The target, a DUF5615 family PIN-like protein from the Patescibacteria group, poses a problem of mixed chemistry. Its site sets greasy phenylalanine, isoleucine and valine side chains beside charged lysines and arginines, across helix, strand and loop. A binder has to cover the nonpolar patches without leaving nearby charges and backbone groups short of partners. All structures and binding outcomes here come from computation, and none from experiment.

The target sequence, which may be one domain of the protein: MKFLFDENIGWRVVEFFKMQDYDIKSALDELRGESDKKILKIAYQEKRIIVTLDKDFCSFIFKDFIHCHGVILLRLSNESQENIINALKNVLENTGDELHGSFLVVNDDNVRIRKI

The starting binder, a nanobody (VHH): DVQLVESGGGLVQAGGSLRVSCAASGRTSSLISMGWFRQAPGKEREFVAAILLLDDSTYYADSVKGRFTISRDSAKNTVYLQMNSLKPEDTAVYYCAAYSLGGDDTDSGGRGFAYWGQGTQVTVSS

A model of the two together, with the target as the first chain:
């Protein structure tokens, strides 16, 4: 599975998951200055599941009906890099292959999911 | 399939209010969002408002913020657009729209699908 992390996800989170052999493209590192719609298009073209902290970023999917392979929207009250790592580890362990074709909203208490 | 049926359009004086509704039926469990677009004669269809069905987060076009409110009744798979302080430039056909991710068994897996209602006319007279 391939991922795109939006620009709000810091380098320590990216580094942690790259060290776990995940295929991650970081918008902060690799797509600096690109528009949100361009980032979403690249994620679709490269078959990447989107990981974002920003509900406005993902709203372009609904506004423009942009194709995507999946979305993990993190709505955490504590956005420290350690807490983001822990939340994503939990999602990856518990959801696995179902992430493809799914839209997830992850908050402090639960994970909500819509699947195909 | 998903079917969307709008109701509640009509003629209203500037400064007035109107509420439109959209009922969704069919395979609604896969819907990610529902919302409203509008199209005035000779113009492109434009986004008005949306609600994310997983957590009820709402989104508005700048032109309607503070005047329009989107809400839903999850028990009825229905979304509402309350339109207050209406202006002649709000005159348009209002379309209900819904978005879902596509099937997981295709090479393009997670492809979004847009579903559209037939539209309901809103006319604001000056």
């Amino acid at each position: 599975m391939k991922f795109l992390f939006d620009e709000n996800i810091g380098w320590r989170v990216v580094e942690f998951f790259k060290m776990q052999d995940y295929d991650i493209k970081s918008a902060l590192d690799e797509l600096r200055g690109e528009s949100d719609k361009k980032i979403l298009k690249i994620a679709y073209q490269e078959k990447r599941i989107i990981v974002t902290l920003d509900k406005d970023f993902c709203s372009f999917i609904f506004k423009d009906f942009i194709h995507c392979h999946g979305v993990i929207l993190l709505r955490l009250s504590n956005e420290s890099q350690e807490n983001i790592i822990n939340a994503l580890k939990n999602v990856l362990e518990n959801t696995g292959d179902e992430l493809h074709g799914s839209f997830l909203v992850v908050n402090d208490d639960n994970v909500r999911i819509r699947k195909i | 399939d998903v079917q969307l049926v709008e109701s509640g359009g009509g003629l209203v004086q500037a400064g007035g209010s109107l509420r439109v509704s959209c009922a969704a039926s069919g395979r609604t469990s896969s819907l990610i969002s529902m919302g409203w677009f509008r199209q005035a004669p000779g113009k492109e269809r434009e986004f008005v408002a949306a609600i994310l069905l997983l957590d009820d987060s709402t989104y508005y076009a700048d032109s309607v913020k503070g005047r329009f409110t989107i809400s839903r009744d999850s028990a009825k798979n229905t979304v509402y657009l309350q339109m207050n302080s209406l202006k002649p430039e709000d005159t348009a056909v209002y379309y209900c729209a819904a978005y879902s991710l596509g099937g997981d068994d295709t090479d393009s897996g997670g492809r979004g699908f847009a579903y559209w209602g037939q539209g309901t006319q809103v006319t604001v007279s000056s």

Numbering runs sequentially along each chain and follows no antibody scheme. Edits always refer to the binder, and each round modifies the running best, initially the starting design.

In that design, binder CDR1 and CDR2 meet the target's strands around Phe103 and Arg114, and CDR2 also reaches its helix around Phe62. Framework Phe37, Phe47 and Trp116 rest against target Lys63 or Phe65, while CDR3 follows the adjoining loop.

Round 1 is p.Ser33Ala + p.Leu101Phe. Ser33 in CDR1 lies against target Phe62, and Leu101 in CDR3 against target Ser102, Phe103 and Ile116. The variant looks, in prediction, like a far worse binder than the running best. No reliable pose emerges. The phenyl ring may crowd the space leucine fills, though the lost serine hydroxyl could also matter.

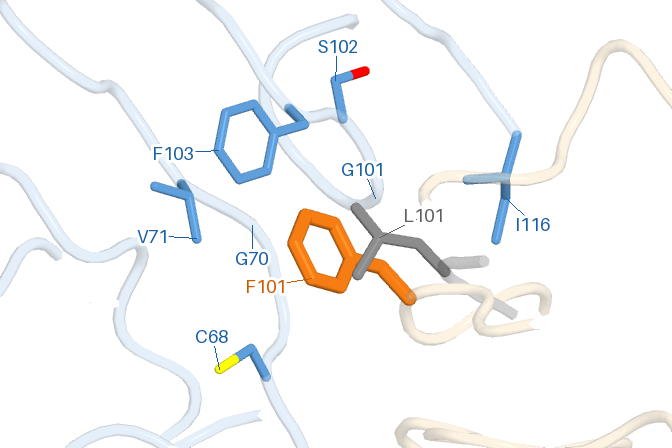
The p.Leu101Phe edit near target Ser102, Phe103 and Ile116, with the old side chain gray, the new one orange and target residues blue. In every panel, a dashed line is a polar contact in that particular model; some don't hold up in repeat predictions, and the text doesn't count them.

Round 2 is p.Thr58Ser + p.Gly110Gln. Thr58 in CDR2 grazes target Lys55, and Gly110 in CDR3 shares a backbone hydrogen bond with target Cys68. Against the target, this form is predicted to perform on a par with the running best, which stays. The Ser58 backbone bonds to Lys55, binder Tyr59 loses its bond to that residue, and Gln110 only brushes target Tyr44 and His67. Gains and losses may cancel.

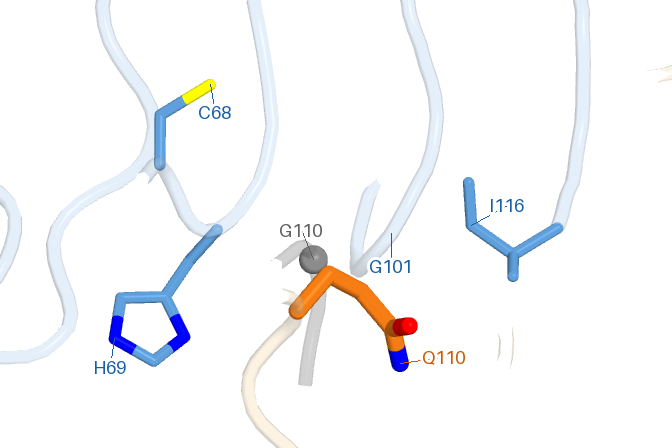
The p.Gly110Gln edit near target Cys68, His69 and Ile116.

Round 3 is p.Ala98Trp + p.Asp104Glu, both in CDR3. Ala98 has slight contact with target Phe65, and Asp104 with target His100. The binder bearing these edits is expected to engage the target less tightly than the running best does. Its placement is uncertain. Fitting an indole where a methyl sat seems more disruptive than lengthening an acid, but neither edit is tested alone.

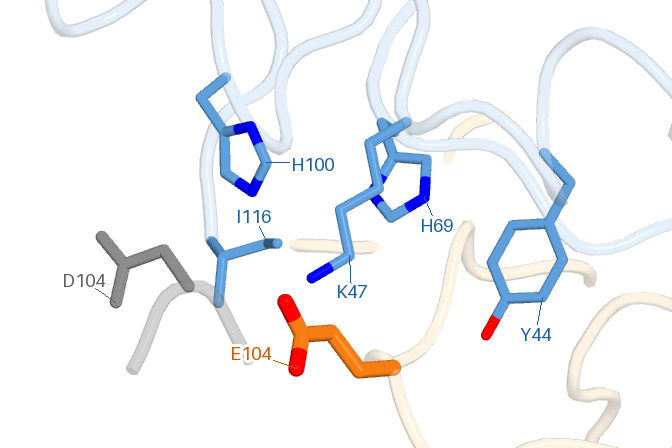
The p.Asp104Glu edit, laid onto the earlier design's pose, near target His69 and His100.

Round 4 is p.Gly110Leu + p.Arg111Gly. These CDR3 residues supply the backbone bond to target Cys68 and packing against target Tyr44 and His67, respectively. The modelled variant looks like neither a better nor a worse binder than the running best and is set aside. Leu110 trades the bond for contact with target Ile116, and Gly111 hardly reaches His67. This stretch apparently tolerates quite different side chains.

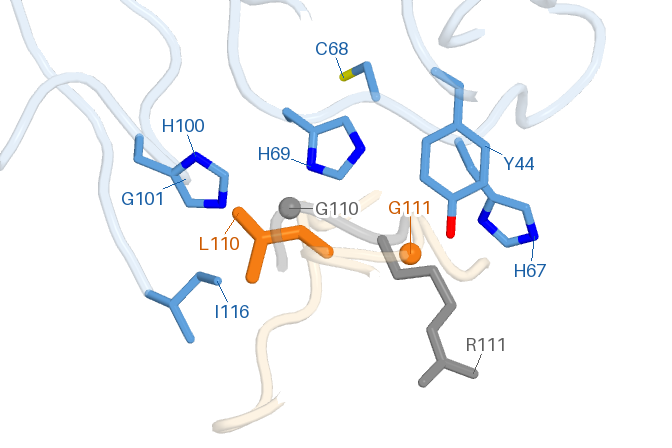
The p.Gly110Leu + p.Arg111Gly edits near target Tyr44, His67, Cys68 and Ile116.

Round 5 is p.Gly102Arg + p.Asp104Ser. In CDR3, Gly102 skims target Ile116 and Asp104 skims target His100. This form's computed performance matches the running best, so neither edit is kept. Arg102 leans on Ile116, Ser104 makes no lasting contact, and binder Ala50 takes over from Ile32 and Leu52 against target Phe62. The contacts seem to be redistributed without net benefit.

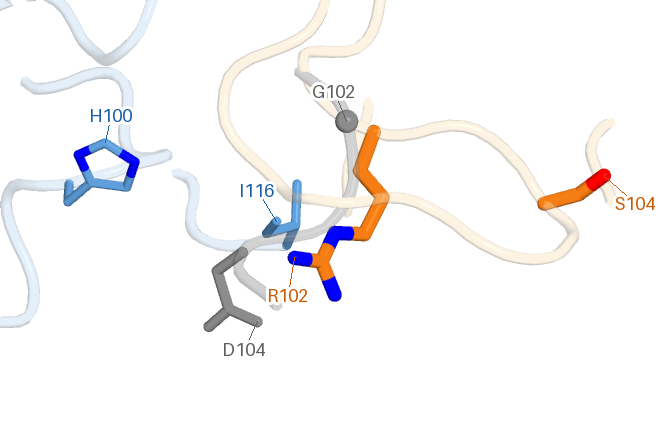
The p.Gly102Arg + p.Asp104Ser edits near target His100 and Ile116.

Round 6 is p.Leu31Asn + p.Asp55Leu + p.Ala97Leu + p.Leu101Val. Leu31 (CDR1) and Ala97 (CDR3) lightly touch target Arg114 and Phe65, respectively. Asp55 (CDR2) forms a salt bridge with target Arg75 and contacts target Val105, while Leu101 sits against target Phe103 and its neighbors. This binder is predicted to engage far less tightly than the running best does. It finds no dependable pose. Leucine cannot pair with arginine's charge and valine has less reach than leucine, so either loss could contribute.

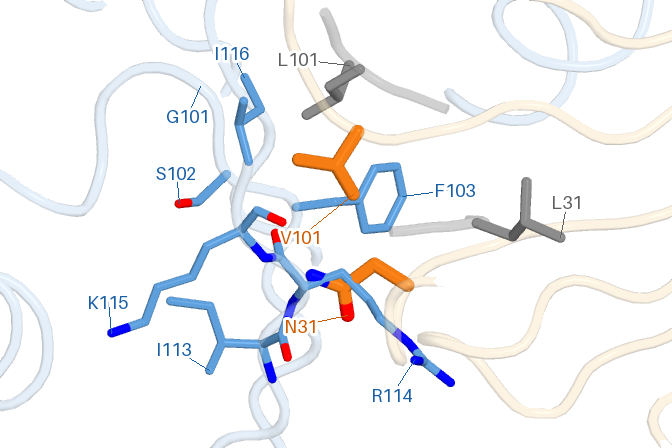
The p.Leu101Val and p.Leu31Asn edits, laid onto the earlier design's pose, near target Phe103, Arg114 and Ile116.

Round 7 is p.Ser57Pro + p.Tyr99Val. Ser57 in CDR2 hydrogen bonds to target Arg75. Tyr99 in CDR3 covers target Ile61, Phe62 and Phe65 and bonds to the target's Ile66 backbone. The variant looks like a worse predicted binder than the running best, and its pose is unresolved. Both hydroxyls and an aromatic ring are gone, which plausibly weakens two separate attachments.

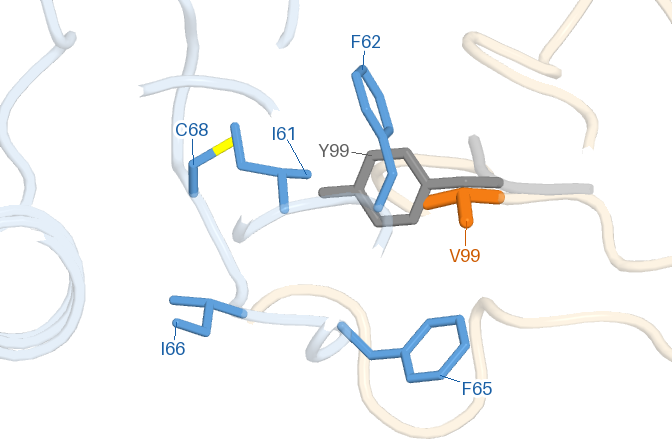
The p.Tyr99Val edit near target Ile61, Phe62, Phe65 and Ile66.

Round 8 is p.Tyr59Trp + p.Gly109Pro. Tyr59 in CDR2 rests on target Lys55, Ser59 and Phe62 and bonds to the Lys55 backbone, while Gly109 in CDR3 grazes target Cys68. Against the target, this form performs better in the model and becomes the running best. Trp59 keeps those contacts and adds a hydrogen bond to target Asp56, and Pro109 just brushes target Tyr44. The gain could come from that bond or from proline stiffening the loop.

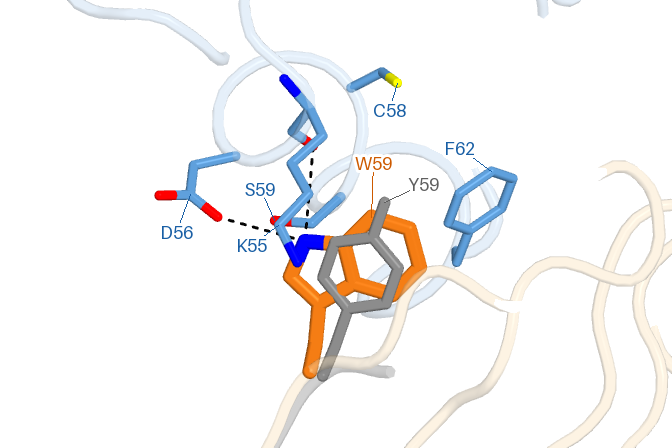
The p.Tyr59Trp edit near target Lys55, Asp56, Ser59 and Phe62.

Round 9 is p.Ser33Tyr + p.Asp105Ser + p.Arg111Ile + p.Ala114Gly. Ser33 contacts target Phe62. In CDR3, Asp105 has no stable partner, Arg111 now only skims target His67, and Ala114 lies on target Phe65. This binder is expected to engage more tightly than the running best does, and all four edits carry forward. Tyr33 retains Phe62 and bonds to the target's Cys58 backbone, while the other new residues touch little or nothing. Binder Phe37, Phe47 and Ala50 replace Ile32, Leu52 and Trp59 against Phe62. A better-filled space beside the helix is a plausible, though unisolated, cause.

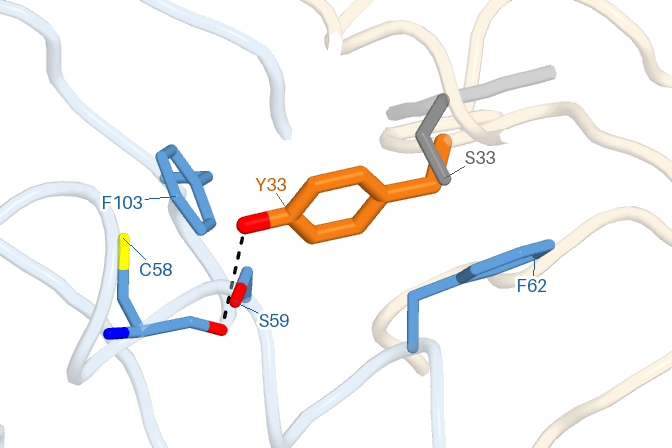
The p.Ser33Tyr edit near target Cys58, Ser59, Phe62 and Phe103.

Round 10 is p.Leu54Phe + p.Tyr99Arg. Leu54 in CDR2 nestles among target Phe103, Val105, Arg112, Ile113 and Arg114, with its backbone bonded to Arg112. Tyr99 spans target Ile61, Phe62, Phe65 and Ile66. The variant looks, by computation, like a far worse binder than the running best. No convincing complex forms. Phenylalanine may fit the strands poorly, and arginine brings charge to a largely nonpolar patch.

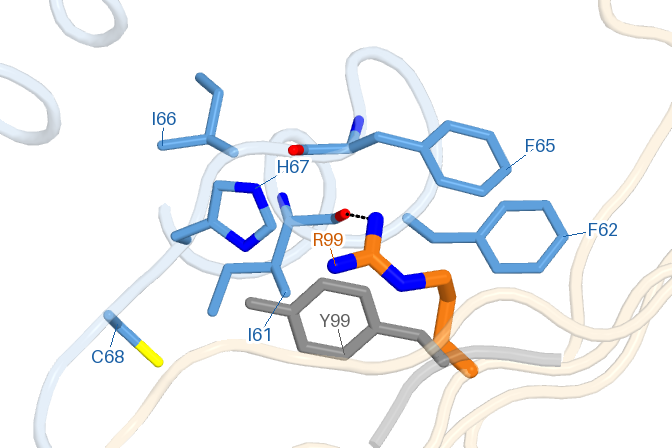
The p.Tyr99Arg edit near target Ile61, Phe62, Phe65 and Ile66.

Round 11 is p.Gly102Thr + p.Tyr115Phe. These CDR3 residues make only glancing contact with target Ile116 and Phe65, respectively. This form is predicted to perform worse than the running best. The replacements touch the same partners just as lightly, so the contacts do not explain the decline.

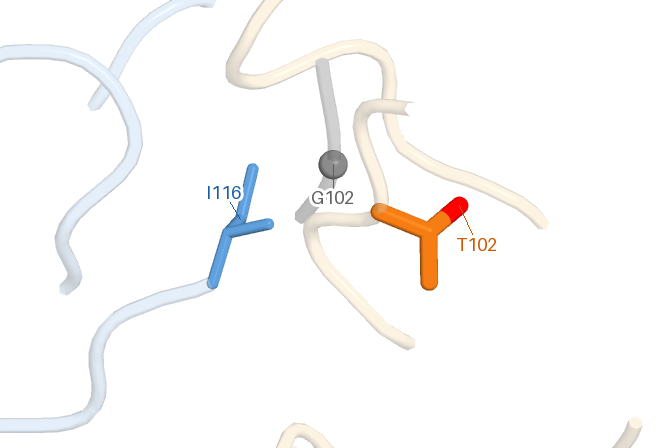
The p.Gly102Thr edit near target Ile116.

Round 12 is p.Ser30Gln + p.Leu54Phe + p.Asp107Glu + p.Phe113Leu. Ser30 in CDR1 grazes target Lys115, and Leu54 holds the strands. In CDR3, Asp107 brushes target His67 and Phe113 packs against it. The modelled binder engages far less tightly than the running best does. Phe54 keeps target Phe103, Val105 and Arg114 but loses Ile113 and Arg112, backbone bond included, and the other new residues have no steady partners. The ring probably seats less well than leucine, although the His67 losses may share the blame.

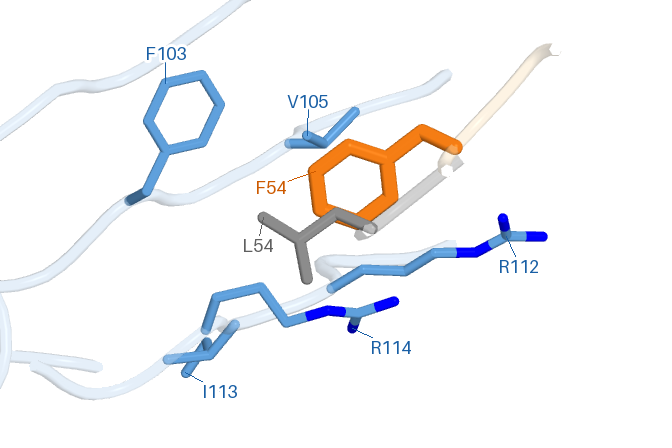
The p.Leu54Phe edit near target Phe103, Val105, Arg112, Ile113 and Arg114.

Round 13 is p.Tyr33Leu + p.Asp55Trp + p.Trp59Ser + p.Gly112Trp. Tyr33 and Trp59 hydrogen bond to target Cys58 and Asp56, respectively, Asp55 pairs with target Arg75, and Gly112 in CDR3 skims target Phe65 and His67. The variant looks like a far worse binder than the running best in prediction. It has no trustworthy pose. Removing the salt bridge and the helix-facing rings while adding bulk elsewhere leaves many possible causes.

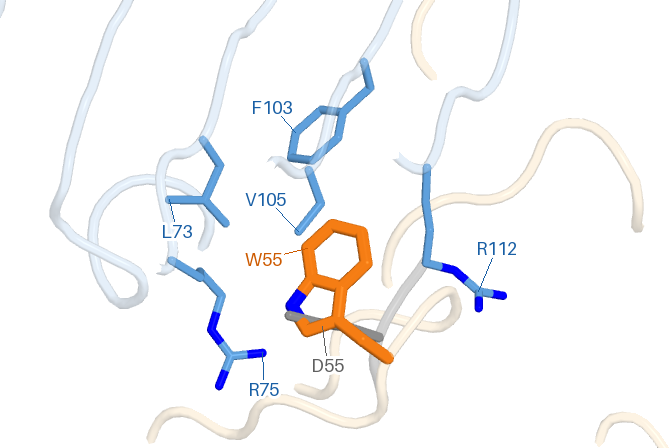
The p.Asp55Trp edit near target Arg75, Val105 and Arg112.

Round 14 is p.Ser29Phe + p.Leu54Gly + p.Tyr99Phe + p.Ile111Leu. Ser29 in CDR1 lightly meets target Arg114, and Ile111 grazes target Phe65 and His67. Leu54 covers the strands, and Tyr99 bonds to the target's Ile66 backbone. This form's computed performance is far worse than the running best's, with no settled pose. Glycine presumably leaves a gap on the strands, and phenylalanine lacks tyrosine's bonding hydroxyl.

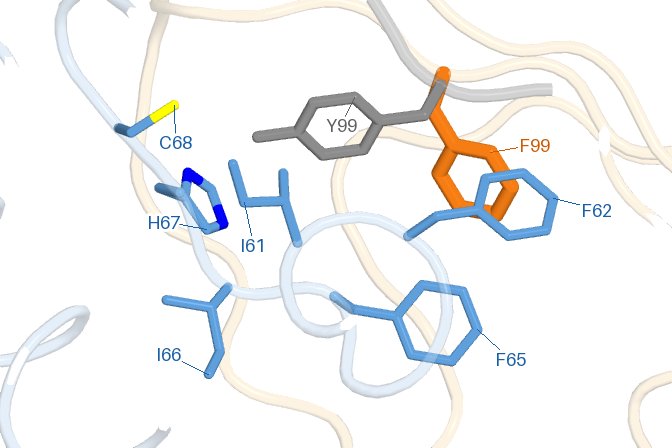
The p.Tyr99Phe edit near target Ile61, Phe62 and Ile66.

Round 15 is p.Ile32Leu + p.Ala50Val. Ile32 in CDR1 lies against target Phe103 and Arg114, and Ala50 in CDR2 against target Phe62. The binder bearing them is predicted to engage far less tightly than the running best does. Both positions keep their partners, while binder Tyr99 loses its packing against target Ile66. That hardly explains so large a drop, though a snug interface may resent altered branching or added bulk.

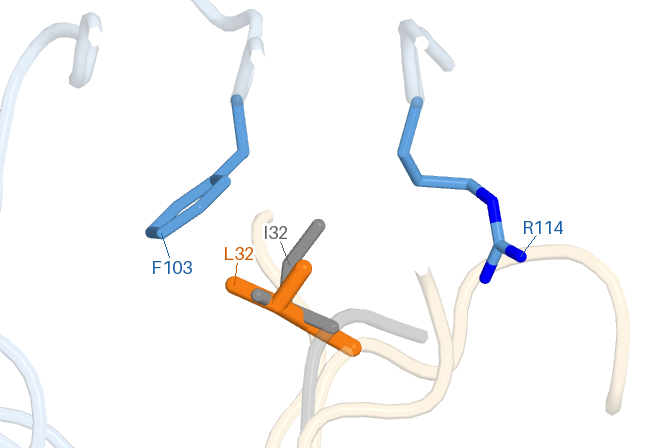
The p.Ile32Leu edit near target Phe103 and Arg114.

Round 16 is p.Trp59Tyr + p.Ala98Leu. Trp59 rests on target Lys55 and Ser59 and bonds to target Asp56, while Ala98 grazes target Phe62 and Phe65. The variant looks like a far better predicted binder and becomes the running best. The restored Tyr59 keeps the packing without the Asp56 bond, which thus appears dispensable, and Leu98 still touches little. Binder Tyr33 exchanges its Cys58 bond for packing on target Ile61, Tyr99 moves from target Phe65 to Cys68, and Ile111 reaches target His69. Leu98 may help indirectly by reshaping CDR3, but its effect is inseparable from the reversion.

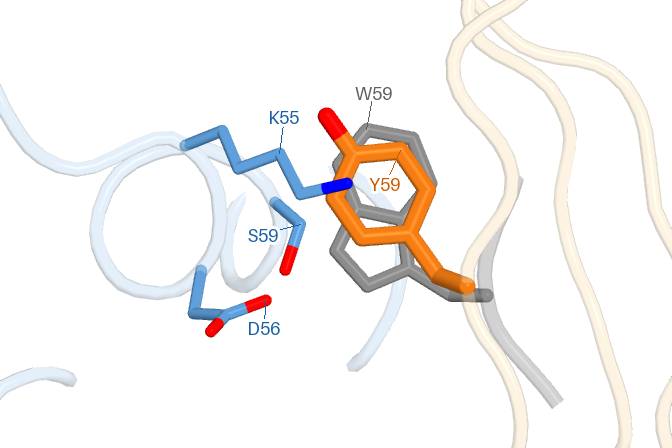
The p.Trp59Tyr edit near target Lys55, Asp56 and Ser59.

Round 17 is p.Tyr33Ala + p.Gly114Ala. Tyr33 now spans target Ser59, Ile61, Phe62 and Phe103, and Gly114 skims target Phe65. This form is expected to perform far worse than the running best. Ala33 reaches only Phe62, and Ala114 has no steady contact. The pose shifts, costing binder Ser57 its bond to target Arg75 and binder Phe37 its hold on target Phe62 and Lys63. Losing the ring that links helix to strand is the likelier cause.

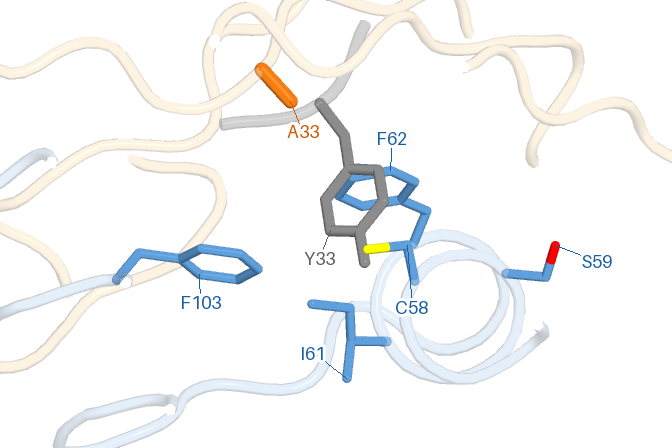
The p.Tyr33Ala edit near target Ser59, Ile61, Phe62 and Phe103.

The best design overall comes from round 16 and carries p.Ser33Tyr + p.Ala98Leu + p.Asp105Ser + p.Gly109Pro + p.Arg111Ile + p.Ala114Gly. It is predicted to bind far better than the start, with a confidently modelled interface.

Its sequence: DVQLVESGGGLVQAGGSLRVSCAASGRTSSLIYMGWFRQAPGKEREFVAAILLLDDSTYYADSVKGRFTISRDSAKNTVYLQMNSLKPEDTAVYYCALYSLGGDSTDSPGIGFGYWGQGTQVTVSS

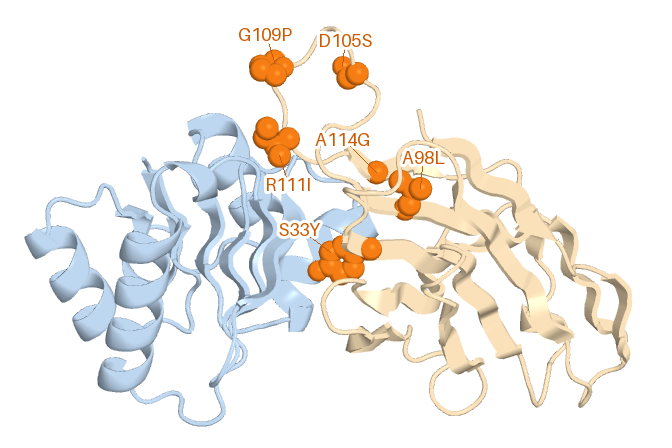
The final complex, with the target pale blue, the binder pale orange and side chains that differ from the start as orange spheres.

The predictions favor a binder that surrounds target Phe62 and its neighbors with aromatics: Tyr33 bridging to target Phe103, Tyr99 packing on the helix and bonding to the target's Ile66 backbone, and framework Phe37 and Phe47 alongside. On the strands they favor aliphatic side chains of the original shape, Ile32 and Leu54, with Leu101 nearby. Target Arg75 is best served by the acid Asp55 and the hydroxyl of Ser57, and Tyr59 suits the helix at target Lys55 and Ser59. Binder positions 110 and 111 appear permissive, and leucine at 98 accompanies a large gain where tryptophan accompanies a loss.

Since edits always come in groups, the cautions are inferences. The predictions argue against shrinking Tyr33, removing the charge at 55, replacing Leu54, Tyr99 or Leu101, and assuming that conservative swaps at Ile32 and Ala50 are harmless.